# Reshaping a nanobody against a BldC family transcriptional regulator

The target is a BldC family transcriptional regulator from Micrococcales, possibly a single domain of it.

Target sequence: MPQTPHPQLLTSGEVAEIFRVNPRTVRRWAEAGTLSSIRTVGGHFRYDRLEVENLLEGGREEQDPGA

Starting nanobody, numbered sequentially along the chain: EVQLLESGGGLVQAGDSLRLSCAASGRYFEVYPMGWFRQAPGKEREFVAAIDPDGISTYYADSVKGRFTISRDNAKNTVYLQMNSLKPEDTAIYYCAAGRPGIGPSYFREKYVRYWGQGTQVTVSS

A model of the two together, with the target as the first chain:
């Protein structure tokens, strides 16, 4: 196997599976700056795994007004 | 970080319609599945409706199915709940909620909510 996926970078397809959206939506997020991304030489978007993981893990500190 | 503010609540008569809005702020609004919960006096807060980040897949509590419609406008950072054929039993404080990214609408449970709005009162008189 001459190539191994870069563990710190994700494809649009991988992000789309994680967030349960169409890959087209993920690319739109990249174009709008919603998610940080870089482009490869071939023009494909790549995404920061740490940013994606932080979104999946964050958000537990908000006070619940109904509690 | 997402901040949520509901509006559009009020006093209406049975059979009326009402549309709730939830204004969201924050860079990552579009990645969050969104939903509505409600809490009637003396009752536990219950799920009402949820919607995917794309706005395509939705899920409704049986008690509101066919009467309520959830939607979102990501360009305006806004979530809506259109409530038709309102009943006195719909009287509650309605909360906008942003859930854990990756949770489908049918799994949108209170334990997966990351950000809550402050709530807006809906009162339906007979």
């Amino acid at each position: 196997m001459p190539q191994t996926p870069h563990p710190q970078l994700l494809t649009s397809g991988e992000v789309a599976e994680i967030f349960r959206v169409n890959p087209r939506t993920v690319r739109r997020w990249a174009e709008a700056g919603t998610l940080s991304s870089i482009r490869t030489v071939g023009g494909h978007f790549r995404y920061d795994r740490l940013e994606v993981e932080n979104l999946l893990e964050g958000g537990r500190e908000e006070q619940d007004p109904g509690a | 970080e997402v901040q949520l503010l509901e509006s559009g609540g009020g006093l209406v008569q049975a059979g009326d319609s009402l549309r709730l809005s939830c204004a969201a702020s924050g860079r990552y609004f579009e990645v969050y599945p969104m939903g509505w919960f409600r809490q009637a006096p003396g009752k536990e807060r219950e799920f009402v409706a949820a919607i995917d980040p794309d706005g395509i897949s939705t899920y409704y509590a049986d008690s509101v199915k066919g009467r309520f419609t959830i939607s979102r406008d990501n360009a305006k950072n806004t979530v809506y709940l259109q409530m038709n054929s309102l009943k006195p039993e719909d009287t509650a404080i309605y909360y906008c909620a942003a859930g854990r990214p990756g949770i489908g609408p049918s799994y949108f449970r209170e334990k997966y909510v990351r950000y809550w709005g402050q709530g807006t009162q809906v009162t339906v008189s007979s």

Every structure here is computed, so read each effect on binding as a prediction rather than a measurement.

## Round 1: G to E at position 102

The binder's G102, in CDR3, only brushes target I18, F19 and R20. Here's the deal with the E variant: it is predicted to bind worse.

E102 and binder P101 both gain contact with target L56, but binder D54 loses its hold on target T25. Fitting a long side chain here may shift the binder at a cost elsewhere. The starting design remains the baseline.

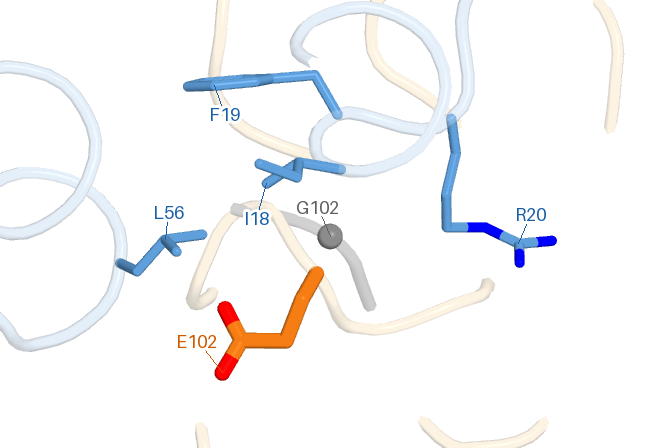
G to E at position 102 near target I18, F19, R20 and L56, with the old side chain gray, the new one orange and the target blue. Dashes in these pictures mark polar contacts in a single prediction; only those that persist from model to model count as bonds in the text.

## Round 2: R to N at position 27 and D to N at position 54

In CDR1, binder R27 forms a salt bridge with target E51 and hydrogen-bonds to S36 and the backbone of G33 and T34. In CDR2, binder D54 rests against target V21 and T25, hydrogen-bonding to T25 and the N22 backbone. The way I see it, the pair is a large predicted loss for binding.

No reliable complex emerges. Both replacements remove a charge, and one also shortens a well-connected side chain, so either could be responsible.

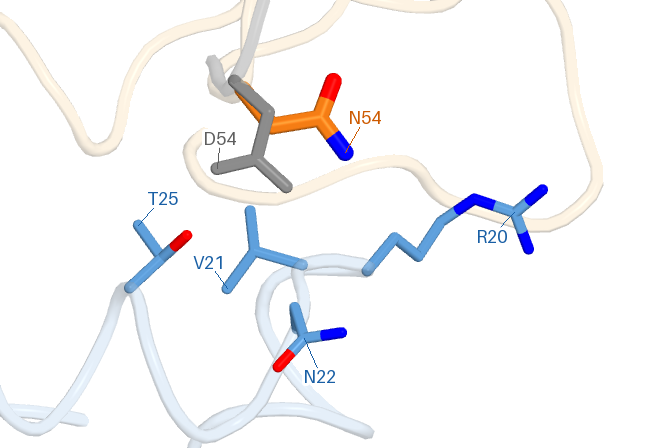
D to N at position 54, overlaid on the baseline pose, with target R20, V21, N22 and T25.

## Round 3: D to V at position 54

This replacement alters only binder D54, the partner of target V21, N22 and T25. Introduced into the baseline, V produces a steep drop in predicted binding.

The variant finds no convincing placement. Valine could offer nonpolar contact to V21, but its side chain cannot accept hydrogen bonds, which probably matter more here.

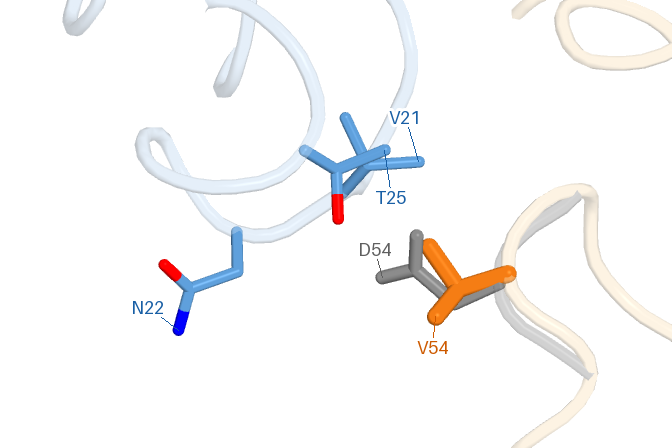
D to V at position 54, overlaid on the baseline pose, with target V21, N22 and T25.

## Round 4: E to Y at position 30 and G to R at position 102

Binder E30, in CDR1, lies against target W29, while binder G102 grazes target I18, F19 and R20. The predicted effect of this pair on binding: severe impairment.

The model cannot place the binder with confidence. Both replacements add bulk, and this round cannot separate their effects.

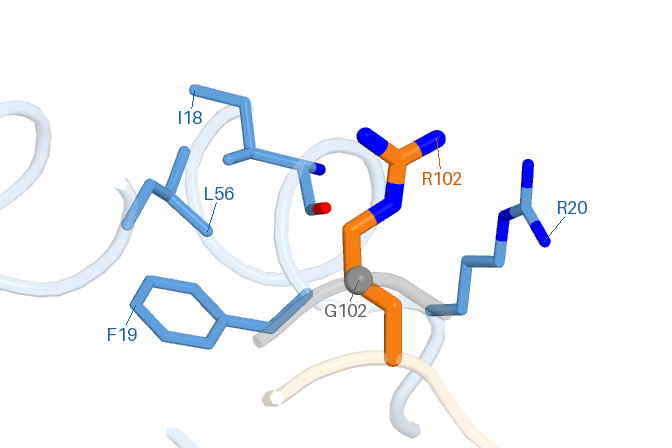
G to R at position 102, with target I18, F19, R20 and L56.

## Round 5: E to Y at position 30

Now the replacement of binder E30, beside target W29, stands alone. The Y variant is predicted to leave the binder far less able to bind.

Again there is no dependable pose, so tyrosine is enough to cause a large loss without any change at 102. An aromatic ring looks like a natural partner for tryptophan, but it may not fit this space.

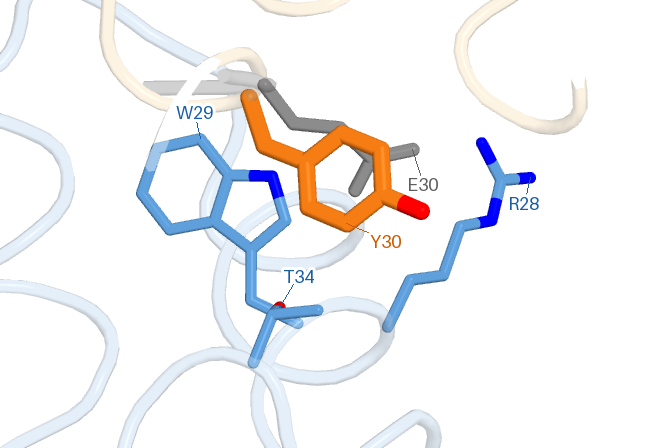
E to Y at position 30, with target R28, W29 and T34.

## Round 6: Y to W at position 28

Binder Y28, in CDR1, nestles against target L35, E51 and L55 and hydrogen-bonds to E51. With W, predicted binding weakens sharply.

The binding arrangement becomes uncertain. Tryptophan is still aromatic, but it is wider and lacks the hydroxyl, so it probably cannot reproduce both the fit and the hydrogen bond.

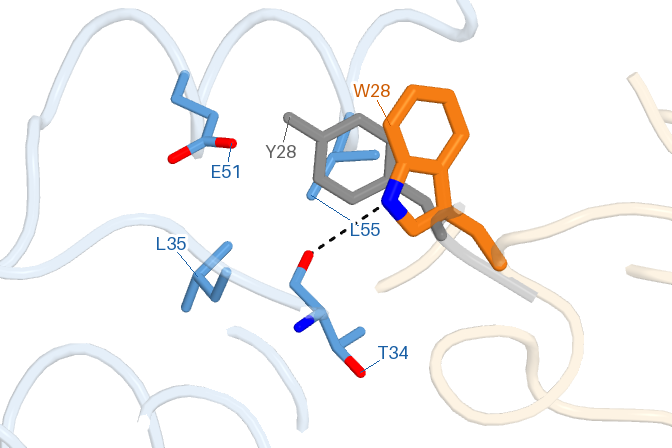
Y to W at position 28, with target T34, L35, E51 and L55.

## Round 7: E to F at position 30

Phenylalanine takes the place of binder E30, next to target W29. So here's the deal with this variant: its computed binding is far worse.

F30 touches target W29 and T34, but binder R27 loses its hydrogen bond to the target G33 backbone, and binder Y28 loses contact with target L35. The ring seems to win its own contacts by displacing its CDR1 neighbors, which could also explain the tyrosine result.

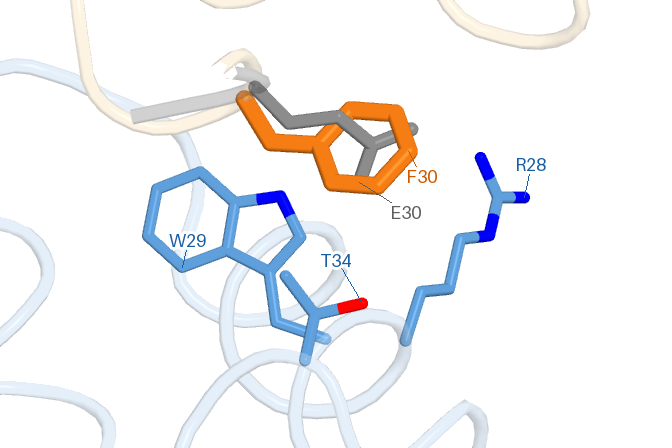
E to F at position 30, with target R28, W29 and T34.

## Round 8: Y to L at position 28

Binder Y28 touches target L35 and L55 and hydrogen-bonds to E51. As I read the prediction, L is a heavy loss for binding.

No trustworthy complex forms in the model. Leucine keeps nonpolar character but gives up both ring and hydroxyl. Together with the tryptophan result, this suggests a site closely matched to tyrosine.

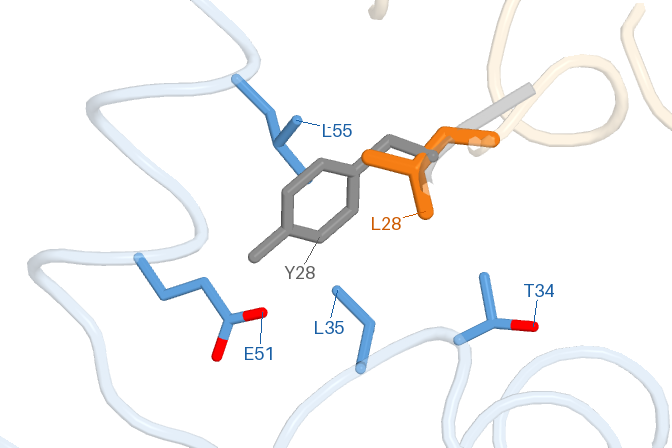
Y to L at position 28, with target T34, L35, E51 and L55.

## Round 9: R to I at position 27 and Y to F at position 32

Binder R27 ties together target G33, T34, S36 and E51, whereas binder Y32, also in CDR1, only skims target L55. Introduced into the baseline, the pair produces a large loss in modeled binding.

The pose is unresolved. The isoleucine side chain can make none of arginine's polar contacts, making it the likelier cause, though neither replacement is tested alone.

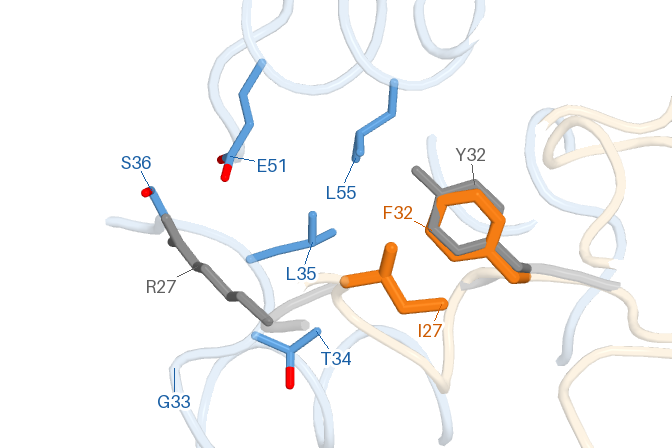
R to I at position 27 and Y to F at position 32, overlaid on the baseline pose, with target G33, T34, L35, S36, E51 and L55.

## Round 10: P to M at position 101

Binder P101, in CDR3, sits against F19 and L55 on the target's helices. The forecast for M on this target: major impairment.

The binder has no reliable placement. Methionine suits a nonpolar surface chemically, so the likely trouble is its length or the loss of proline's restraint on the loop.

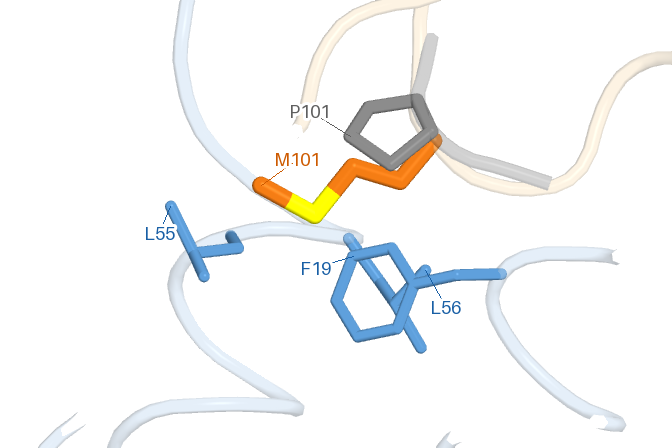
P to M at position 101, overlaid on the baseline pose, with target F19, L55 and L56.

## Round 11: P to E at position 53 and R to E at position 114

Binder P53, in CDR2, contacts target V21. Binder R114, in CDR3, hydrogen-bonds to the target L56 backbone and leans on G58. This variant is expected to leave the binder much less able to bind.

The model settles on no clear pose. One glutamate faces a nonpolar valine, and the other cannot donate a hydrogen bond to a backbone carbonyl. Either mismatch could contribute.

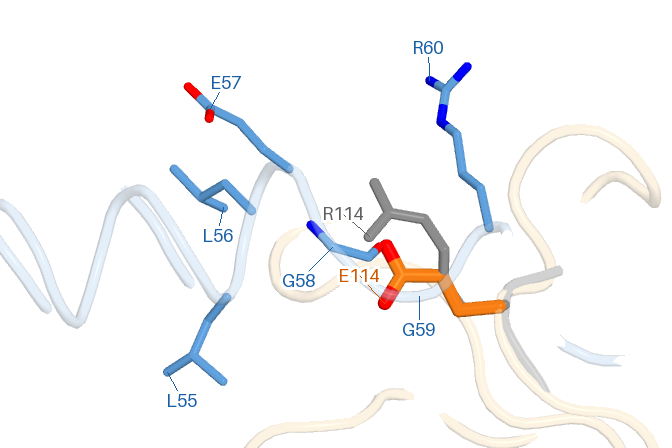
R to E at position 114, overlaid on the baseline pose, with target L55 through R60.

## Round 12: R to H at position 114

Binder R114 meets target L56 and G58, where a helix gives way to a loop. With H, predicted binding improves.

H114 hydrogen-bonds to the target G58 backbone and lies against G58 and G59, while binder R100 gains contact with target L56. Glycines leave their backbone exposed, which may suit a compact ring that can also donate a hydrogen bond. This variant becomes the baseline.

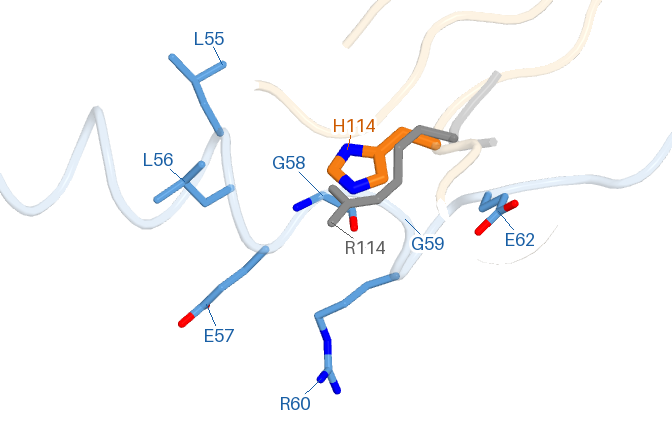
R to H at position 114, with target L55 through R60 and E62.

## Round 13: D to E at position 54

In the new baseline, binder D54 touches and hydrogen-bonds to target T25 and forms a salt bridge with target R28. Here's the deal with the E variant: it is predicted to bind better.

E54 keeps the T25 contacts and, in place of the salt bridge, reaches target V21 and hydrogen-bonds to the N22 backbone. Binder E30 loses a hydrogen bond to target T34. Aspartate made the same contacts as E54 in the starting design, so the longer acid may simply make them more comfortably. E54 joins H114 in the baseline.

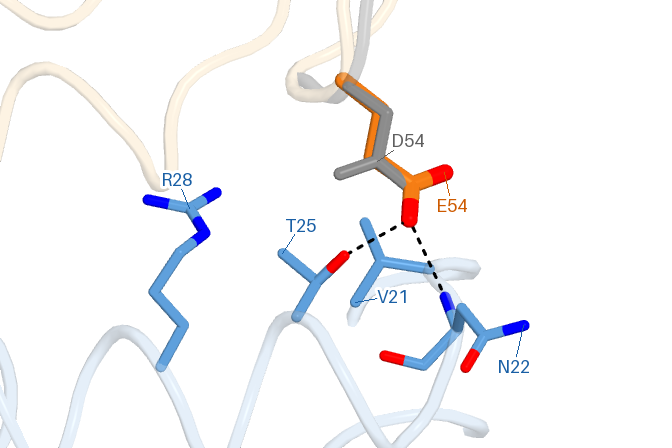
D to E at position 54, with target V21, N22, T25 and R28.

## Round 14: P to D at position 53

Binder P53 rests on target V21. The way I see it, D is a large loss for computed binding.

No credible pose results. As with the glutamate in round 11, a charge replaces a nonpolar ring beside valine. Losing proline may also loosen the loop that positions binder E54.

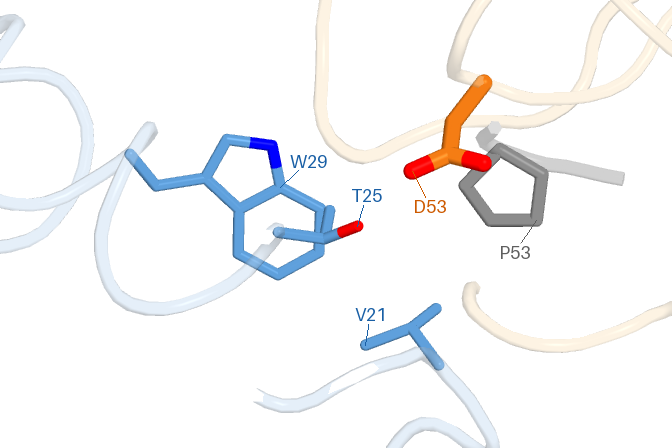
P to D at position 53, with target V21, T25 and W29.

## Round 15: E to P at position 30 and G to A at position 99

In this baseline, binder E30 forms a salt bridge with target R28 and both touches and hydrogen-bonds to W29. Binder G99, in CDR3, has no consistent target contact. Introduced together, P and A produce a gain in predicted binding.

P30 gives up those contacts and settles against target T34, which binder R27 now also leans on. A99 still makes no lasting contact. Both replacements restrict the backbone and might steady their loops, but neither can be credited alone. Both enter the baseline.

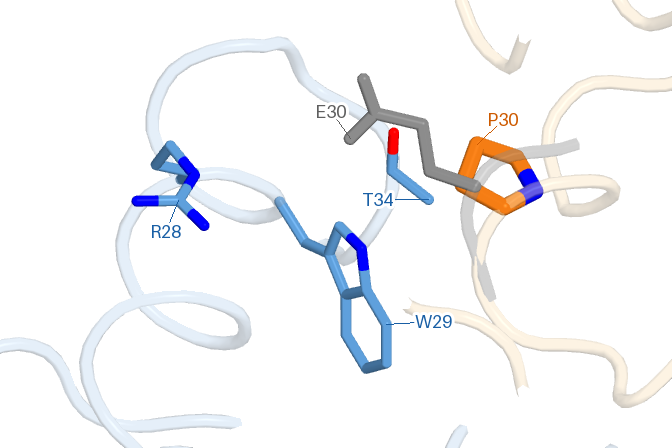
E to P at position 30, with target R28, W29 and T34.

## Round 16: V to I at position 31 and F to M at position 108

Binder V31, in CDR1, contacts target F19 and W29, while binder F108, in CDR3, has no regular partner on the target. The pair's predicted effect: a probable wash.

I31 additionally reaches target T34 and L35, but binder Y28 loses L35, so the changes may cancel. M108 makes no consistent contact either. The baseline is unchanged.

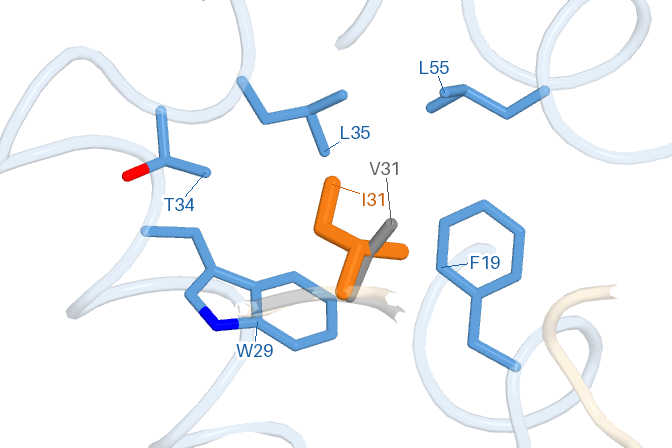
V to I at position 31, with target F19, W29, T34, L35 and L55.

## Round 17: G to R at position 102

Binder G102 lies just within reach of target I18, F19 and R20. The R variant is predicted to leave the binder less able to bind.

R102 hydrogen-bonds to the target I18 backbone and touches I18, F19 and L56. However, its positive charge comes close to target R20, and binder H114 loses contact with target L56. Since glutamate also fares worse here, size or lost glycine flexibility probably matters beyond charge.

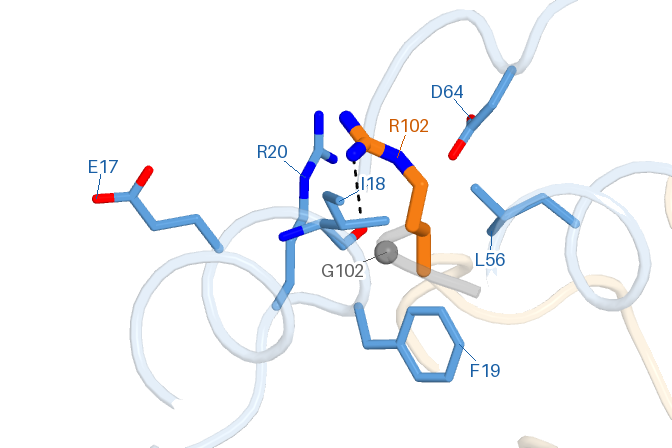
G to R at position 102, with target E17, I18, F19, R20, L56 and D64.

## Round 18: Y to V at position 32 and P to I at position 101

Binder Y32 lightly touches target L55, and binder P101 now contacts target F19, L55 and L56. With V and I, modeled binding weakens drastically.

The complex cannot be placed reliably. Losing proline is a plausible cause, given round 10, but removing the ring at 32 may also matter.

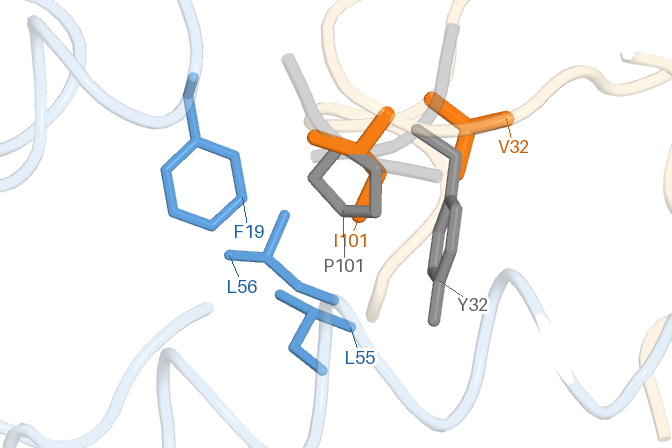
P to I at position 101 and Y to V at position 32, with target F19, L55 and L56.

## The resulting design

The best design comes from round 15 and carries E to P at position 30, D to E at position 54, G to A at position 99 and R to H at position 114. It is predicted to bind far better than the start, with a confidently modeled interface.

Final sequence: EVQLLESGGGLVQAGDSLRLSCAASGRYFPVYPMGWFRQAPGKEREFVAAIDPEGISTYYADSVKGRFTISRDNAKNTVYLQMNSLKPEDTAIYYCAAARPGIGPSYFREKYVHYWGQGTQVTVSS

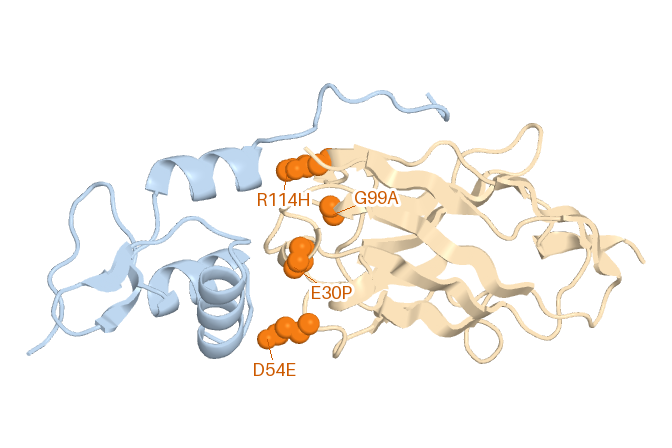
The whole final complex, with the target pale blue, the binder pale orange and the side chains that differ from the start as orange spheres.

## What the predictions favor for this target

The target's nonpolar patch of F19, W29, L35, L55 and L56 is met by binder Y28, V31 and P101. The predictions favor tyrosine at 28, which also hydrogen-bonds to target E51, proline at 101, and a small branched side chain at 31, where isoleucine appears tolerated.

Polar contacts surround that patch. Arginine at binder position 27 links target E51 to the G33–S36 loop, though it is only ever replaced in pairs. Position 54 favors an acid, preferably glutamate, for target N22 and T25, with proline at 53 against V21. Position 114 favors histidine along target G58 and G59. Binder framework residues R45 and W116 engage target D64, but go untested. Proline at 30 and alanine at 99 are favored as a pair.

The predictions argue against aromatic rings at binder position 30, acids at 53, valine at 54, long charged side chains at 102, and replacing Y28 or P101. A side chain that gains contacts can still lower predicted binding when its neighbors lose theirs.